Designing a nanobody against a mycobacterial ANTAR domain-containing protein

The target, an ANTAR domain-containing protein from Mycobacteriaceae: MFTASNPLDSVSATVTFGGHLVGVALAPRVVEMTEAELAEEIVVIAALARRQSMAAQHVVVAGYMAELGHDCVAVRSLLEDQVGLPSPASVLAARAALFAERYAEEVD

The starting nanobody, numbered sequentially along its chain: QVQLVESGGGLVQVGGSLRLSCVVSGSISRGYVNGWYRQAPGKRREMVADITYDSLTFYAGSVKGRFTISRDNAKKTSYLQMNNVKPEDTGVYYCRLFQGPRYWGQGTQVTVSS

Predicted structure:
């Protein structure tokens, strides 16, 4: 299970290893948002949770291929560039960029 | 930064139609909400219509069935089509963008005359 939350923990989404959404949790403070704002916040946070599951898939596949003797650098490059499985580092960077852009004033 | 410029306001007869436009300049991120609010004299600013990045639309009950929000992504422009206008639709109409931060336009006056 992989869970992502916005910085205020008002919206959380949980996905399986396969990226299937299994839950959304809303805190009472979401009443401060309009219906449209909440709908988009849920989509944004669920997409982040899905990226976290994809990073986990990346690690598992890369580890398996390394056990079979394949070149680790080439496999990880293939996973990102051709398969579309972001690395854990890439997901952390994307999360940081999203939070800086979308939530900068709320953190302040 | 993001700036919003409204246009298309003016005088319209009861039962008539008017189309408002809002041009967004600056960076737009995914997961945005673009919408229209209005304020009549002596009243609070109220939501009229919203459109989301995923093309979901939301309307105030008082305008549902009469107003339509739409967008043109290539022009970074949203539109509010106002049909069958009523005197109570008179007010200053503001474009709004939410993408985490919230941005407002300066407003455009709509006056419905009998």
């Amino acid at each position: 299970m992989f869970t992502a939350s916005n910085p205020l923990d008002s919206v959380s989404a949980t996905v399986t290893f396969g990226g299937h959404l299994v839950g959304v949790a809303l805190a009472p403070r979401v009443v401060e948002m309009t219906e449209a704002e909440l709908a988009e916040e849920i989509v944004v946070i669920a997409a982040l949770a899905r990226r976290q599951s994809m990073a986990a898939q990346h690690v598992v596949v890369a580890g398996y291929m390394a056990e079979l003797g394949h070149d680790c650098v080439a496999v990880r490059s293939l996973l990102e560039d051709q398969v579309g499985l972001p690395s854990p580092a890439s997901v952390l960077a994307a999360r940081a960029a999203l939070f800086a852009e979308r939530y900068a004033e709320e953190v302040d | 930064q993001v700036q919003l410029v409204e246009s298309g306001g003016g005088l319209v007869q009861v039962g008539g139609s008017l189309r408002l436009s809002c041009v967004v300049s600056g960076s737009i991120s995914r997961g945005y909400v673009n919408g229209w609010y209005r304020q009549a004299p002596g009243k609070r600013r109220e939501m009229v219509a919203d459109i989301t990045y995923d093309s979901l639309t939301f309307y105030a009950g008082s305008v549902k069935g009469r107003f339509t929000i739409s967008r043109d992504n290539a022009k970074k422009t949203s539109y509010l089509q106002m049909n069958n206008v009523k005197p109570e639709d008179t007010g200053v109409y503001y474009c709004r963008l939410f993408q985490g931060p919230r941005y407002w336009g300066q407003g455009t006056q709509v006056t419905v005359s009998s």

All structures and shifts in binding described here come from prediction, with nothing measured.

1. What happens when the binder takes S29H, L56F and R96A? S29 rests against target E101, L56 grazes target A39, and R96 forms a salt bridge with target E37. The mutant is far less likely to bind, by the model, and has no reliable pose. Alanine cannot pair with an acid, so R96A is a natural suspect, though it is not tested alone.

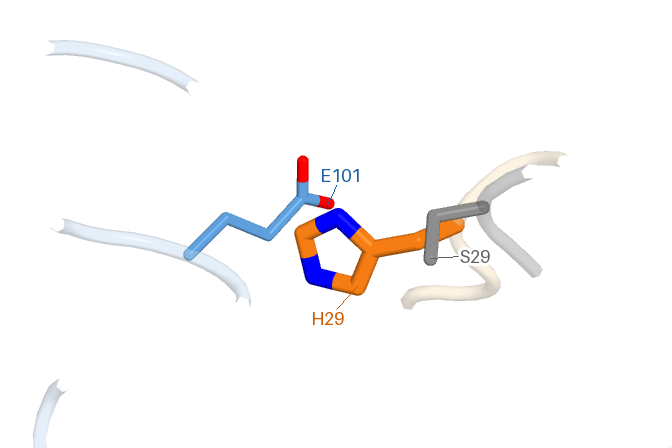
S29H near target E101, overlaid on the starting pose, with the old side chain gray, the new one orange and target residues blue. Here and below, any dashes link polar atoms that lie close in one sampled model; some don't hold up in repeat predictions, and the text doesn't count them.

2. How does the binder fare with R30L, F58T, P101T and R102N? F58 lies against target E35 and A36, and binder R102 pairs with target E37. R30 brushes the target's own R102, while P101 brushes both that residue and target E101. The set is predicted to weaken binding greatly, and no dependable pose emerges. Losing an aromatic face and a positive charge together may explain it.

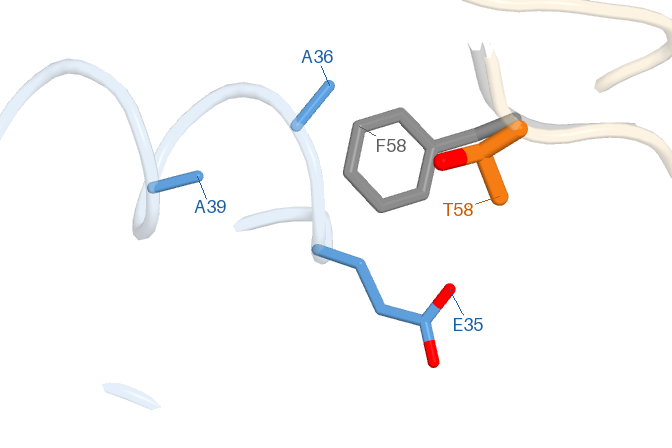
F58T beside target E35, A36 and A39, overlaid on the starting pose.

3. What about G31S with F98Q? The backbone of G31 hydrogen-bonds to target R102, and F98 presses on target E37. This pair is predicted to be very harmful, leaving the binder's placement uncertain. Glycine allows backbone shapes that serine finds costly, so that hydrogen bond may suffer, although glutamine could share the blame.

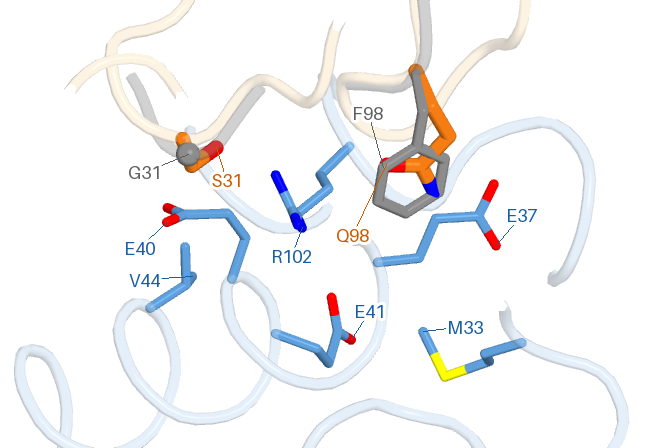
G31S and F98Q overlaid on the starting pose, with target M33, E37, E40 and R102.

4. Where do Y32N, F58Y, Q99R and R102H lead? Y32 skims target E40, Q99 skims target R102, F58 covers target E35 and A36, and binder R102 bridges to target E37. By the model, this mutant is less likely to bind. N32 and Y58 keep the old contacts, R99 gains a salt bridge to target E101, and binder D50 gains a hydrogen bond to target T34. H102 still hydrogen-bonds to target E37, but a mostly neutral histidine may be a poor substitute for arginine's charge.

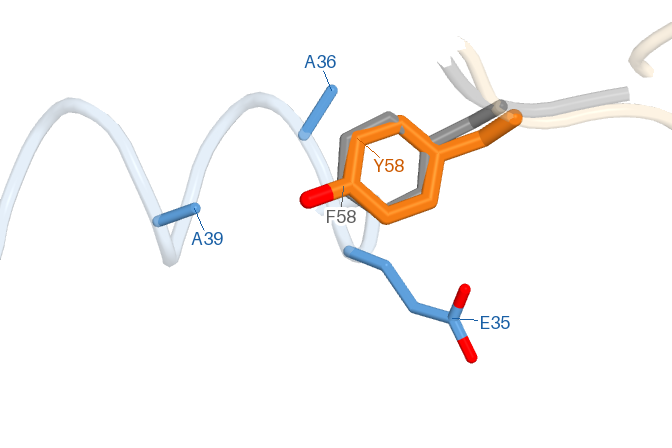
F58Y with target E35, A36 and A39.

5. Suppose the changes are Y32R, V33T, D54Y and P101V? V33 sits on target A36, E37 and E40, and D54 is near the like charge of target E40. Y32 and P101 make only glancing contact. Binding is predicted to weaken sharply, with no trustworthy pose. Threonine resembles valine in shape but brings a hydroxyl into a packed spot, which is one possible cost among several.

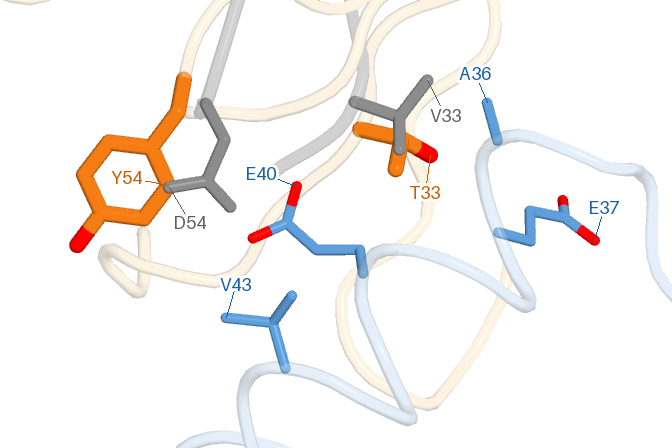
V33T and D54Y with target A36, E37, E40 and V43.

6. What do D54S, L56F and G100M do? D54 faces the acid of target E40, while L56 and G100 lightly touch target A39 and R102, respectively. The combination is predicted to be harmful. Removing a repulsion sounds attractive, but without a settled pose, no contacts can show why the mutant falls behind.

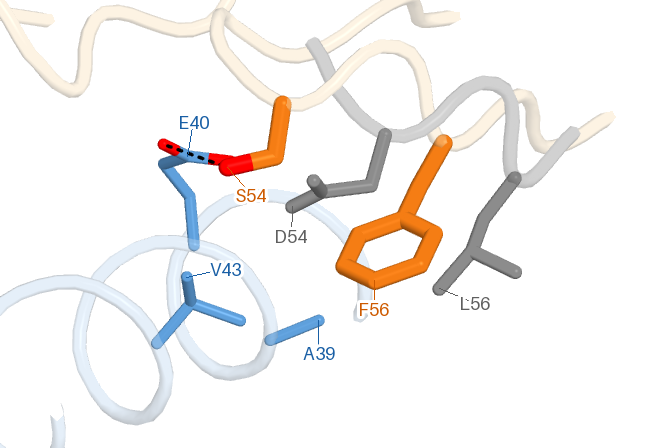
D54S and L56F with target A39, E40 and V43.

7. How does the binder respond to Y32P and D50R? Y32 hardly reaches target E40, and D50 lies against target A36. The mutant is much less likely to bind, by the model, which cannot place it with confidence. Arginine might suit an acidic surface, yet it may be too long here, and proline may distort CDR1.

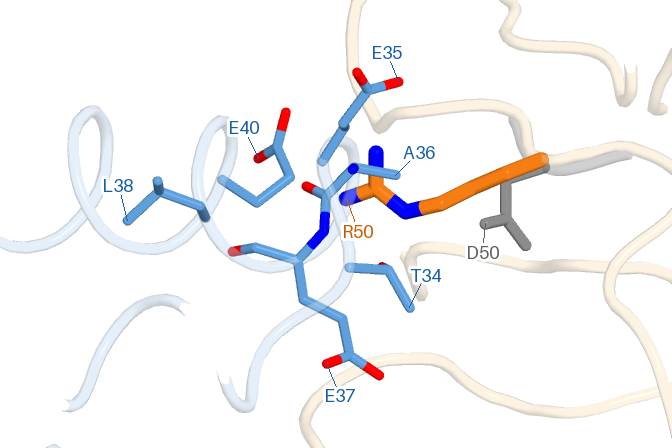
D50R overlaid on the starting pose, with target T34, E35, A36 and E37.

8. What comes of V33I, D54G, F98Y and G100W? V33 and F98 both contact target E37, with V33 also on target A36 and E40. D54 neighbors target E40, and G100 grazes target R102. These changes are predicted to weaken binding severely, and the pose is unresolved. All but D54G add bulk, so crowding is plausible.

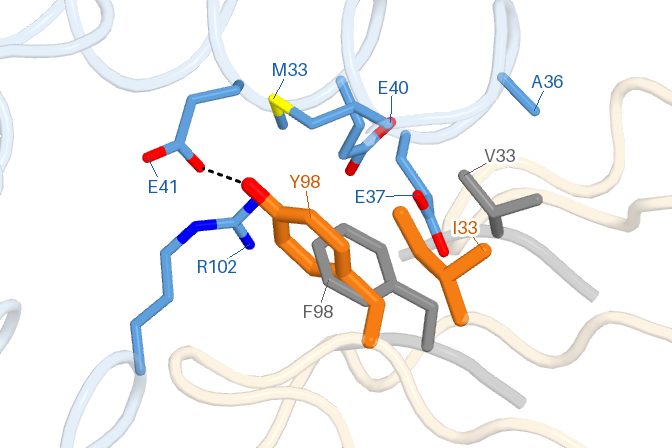
V33I and F98Y with target M33, A36, E37 and E40.

9. And if the binder carries D50E, R96S and G100S? D50 touches target A36, R96 pairs with target E37, and G100 brushes target R102. The result is predicted to be very harmful, with no credible pose. As in mutant 1, the arginine at position 96 is gone, which suggests that its charge matters but does not prove it.

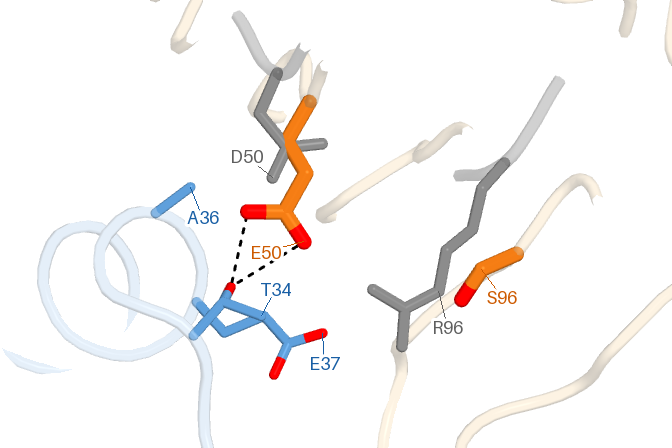
D50E and R96S with target T34, A36 and E37.

10. What follows from S29F and D54E? S29 leans on target E101, and D54 sits close to the negative charge of target E40. The pair is predicted to strengthen binding, and this mutant replaces the starting design as the incumbent. F29 offers target E101 a broader surface. E54 remains near target E40 but now reaches target V43, so extra packing may offset the repulsion. Binder Y53 gains a backbone hydrogen bond to target E40, and F98 picks up target M33, while V33 slips off target E37.

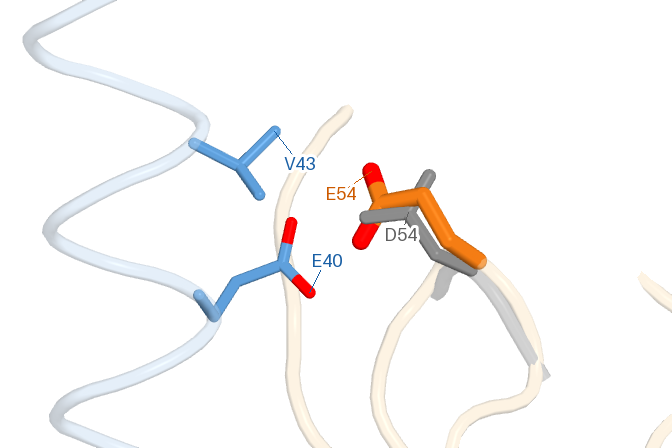
D54E with target E40 and V43.

11. How do F58W, Q99H and P101R compare with that incumbent? F58 covers target E35 and A36, Q99 just reaches target R102, and P101 rests on the same arginine. By the model, the mutant is more likely to bind, and all three changes are carried forward. W58 keeps the same partners. H99 nestles against target E101 and R102, hydrogen-bonding to the latter, and R101 makes a salt bridge to target E106 and a hydrogen bond to the backbone of target A104. Binder F29 also reaches target A97 and L98, and binder R102 bonds to the backbone of target E32. The gain probably reflects this wider interface.

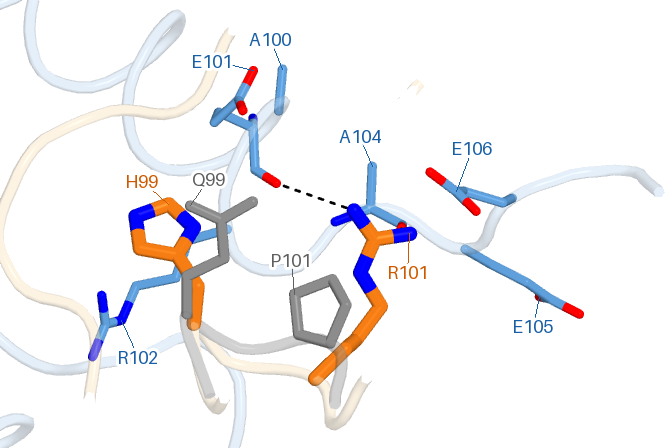
P101R and Q99H with target E101, R102, A104 and E106.

12. What is the effect of G31S, V33R, F98N and H99F? G31 and H99 both hydrogen-bond to target R102, V33 meets target A36 and E40, and F98 meets target M33 and E37. A large weakening of binding is predicted, and the pose becomes unreliable. Arginine may not fit valine's space, and phenylalanine cannot make histidine's hydrogen bond.

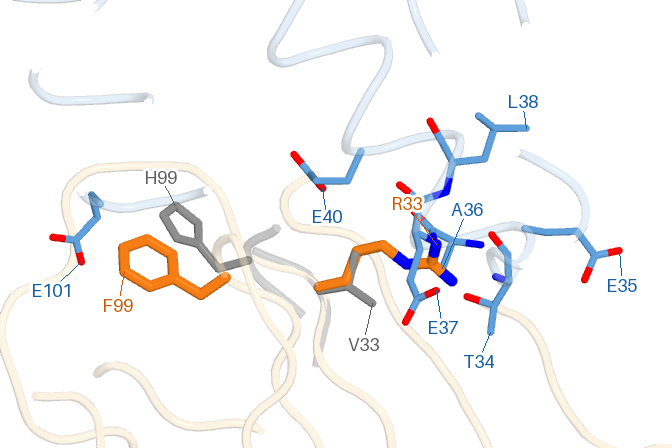
H99F and V33R overlaid on the incumbent's pose, with target A36, E37, E40 and E101.

13. Where do I28H, N34M and F98A leave the binder? I28 skims target E101, N34 has no lasting target contact, and F98 lies on target M33 and E37. The mutant is less likely to bind, by the model. H28 now rests on target E101, M34 still has no partner, and A98 keeps only target E37. V33 regains target E37 and W58 adds target A39, but F29 leaves target A97 and L98. These mixed shifts do not identify a cause.

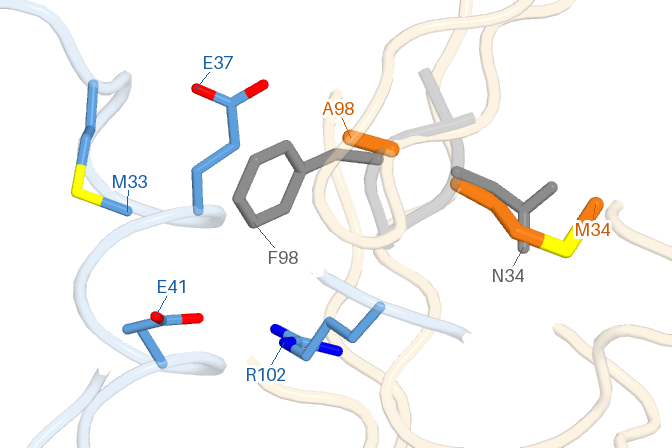
F98A and N34M with target M33, E37, E41 and R102.

14. What about Y32N, E54S, W58Y and H99A together? Y32 and E54 lie near target E40, W58 covers target E35 and A36, and H99 engages target E101 and R102. They are predicted to be strongly harmful. Y58 keeps its partners, but N32 and S54 only graze target E40, A99 only grazes target R102, and F29 loses target A97 and L98. The smaller side chains probably leave too little surface in contact.

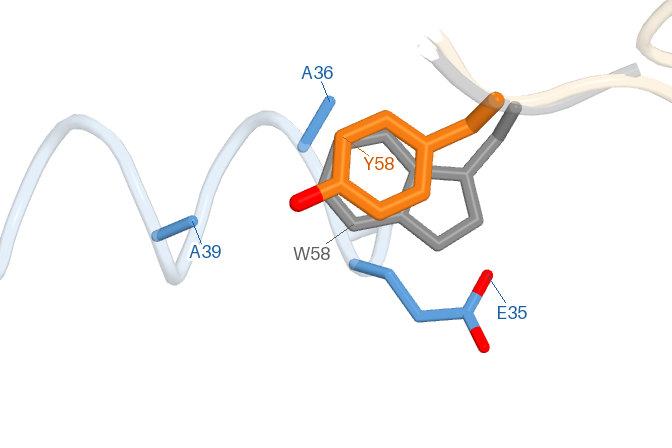
W58Y with target E35, A36 and A39.

15. How do Y32F, V33E, D50S and G100I play out? V33 and D50 both touch target A36, and D50 also hydrogen-bonds to target T34. Y32 skims target E40, and G100 skims target R102 and Y103. The model finds this mutant far less likely to bind and gives it no firm pose. V33E would put an acid beside target E37 and E40, a likely source of repulsion.

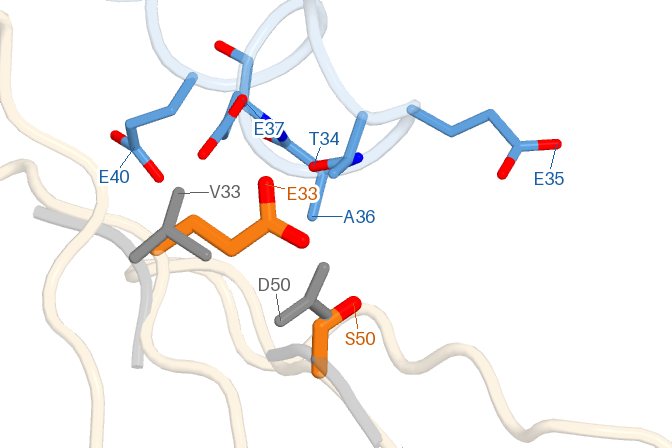
V33E and D50S overlaid on the incumbent's pose, with target T34, A36, E37 and E40.

16. What do F29L, W58Y, H99S and R101K bring? F29 spans target A97, L98 and E101, and W58 covers target E35 and A36. H99 holds target E101 and R102, and R101 pairs with target E106. The set is predicted to weaken binding. Y58 retains its contacts, but L29 keeps only target E101 and S99 scarcely meets target R102. K101 bonds to the backbone of target A104 yet misses the salt bridge, so positive charge alone seems insufficient there.

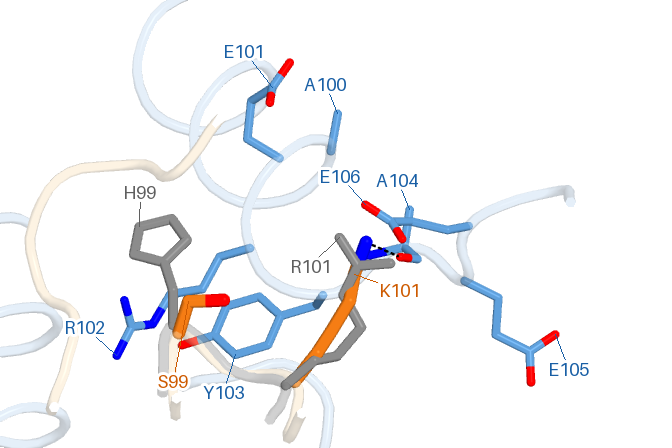
R101K and H99S with target E101, R102, A104 and E106.

17. What happens with I28H, R30E, S55G and F98A? I28 brushes target E101, R30 and S55 have no consistent target contact, and F98 lies on target M33 and E37. The changes are predicted to be helpful, and all four enter the incumbent. H28 and G55 have no steady partner, E30 grazes target R102, and A98 keeps target E37, which V33 regains. F29 loses target A97 and L98, and H99 its hydrogen bond. Mutant 13 shares I28H and F98A, so the difference lies with R30E, S55G or the retained N34. An acid near target R102 may help, but the contacts explain little.

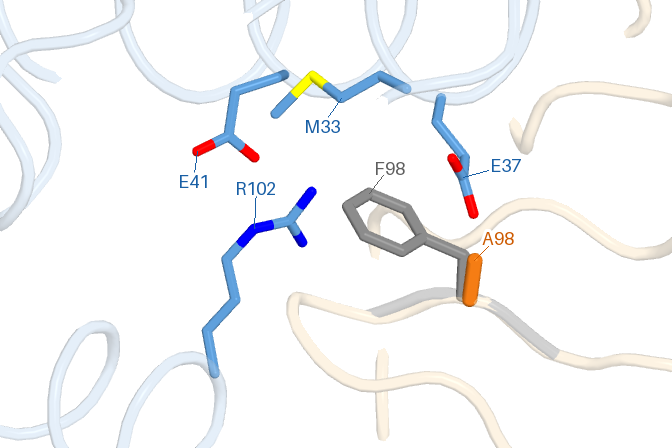
F98A with target M33, E37, E41 and R102.

18. How does the binder fare with F29Y, R96G and R101Y? F29 rests on target E101, while R96 and R101 form salt bridges to target E37 and E106. The mutant is predicted to weaken binding greatly, and its pose shifts. Y29 and G96 have no stable contact, and Y101 only brushes target E37. New contacts with target Y103 and E105, and a backbone bond from G100 to target E37, apparently cannot make up for the lost charge pairs.

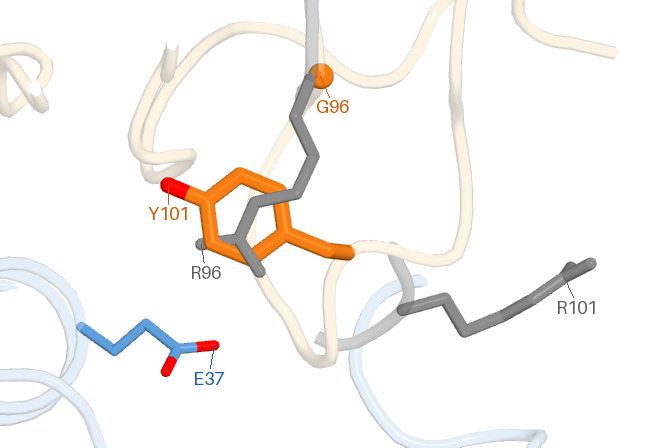
R101Y and R96G near target E37, with the old binder overlaid on the new pose.

The best design overall is mutant 17, which carries I28H, S29F, R30E, D54E, S55G, F58W, F98A, Q99H and P101R. By the model it is far more likely to bind than the start, although its interface is predicted with only moderate confidence.

Its sequence: QVQLVESGGGLVQVGGSLRLSCVVSGSHFEGYVNGWYRQAPGKRREMVADITYEGLTWYAGSVKGRFTISRDNAKKTSYLQMNNVKPEDTGVYYCRLAHGRRYWGQGTQVTVSS

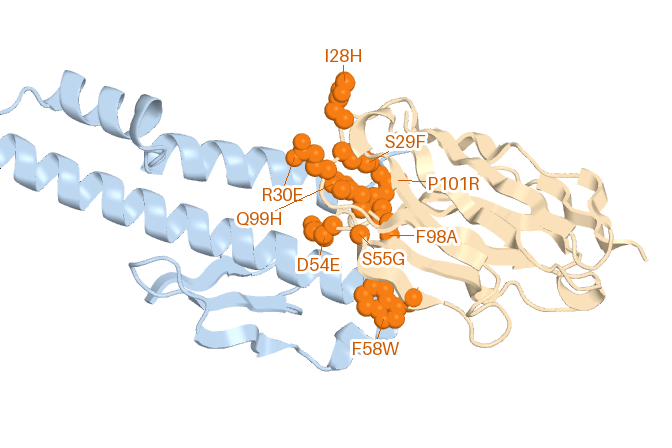
The whole final complex, with the target pale blue, the binder pale orange and side chains that differ from the start as orange spheres.

What does this target want? Every mutant combines changes, so the lessons for single positions are inferences. The predictions favor arginines facing its acids: binder R96 and R102 at target E37, and binder R101 at target E106. Around target A36, they favor a compact valine at binder position 33, threonine at 52, tryptophan at 58, and aspartate at 50 to hydrogen-bond with target T34. Against target E101 and R102, they favor binder F29 and H99, with G31 supplying a backbone hydrogen bond. Near target E40, binder Y53 makes another backbone bond and E54 is tolerated despite its charge. Binder position 98 can be as small as alanine.

The predictions disfavor removing those arginines, replacing binder G31, V33 or D50, or shrinking H99. Mutants that alter binder Y32 or G100 also always fall behind, so even lightly touching loop residues are best changed with care.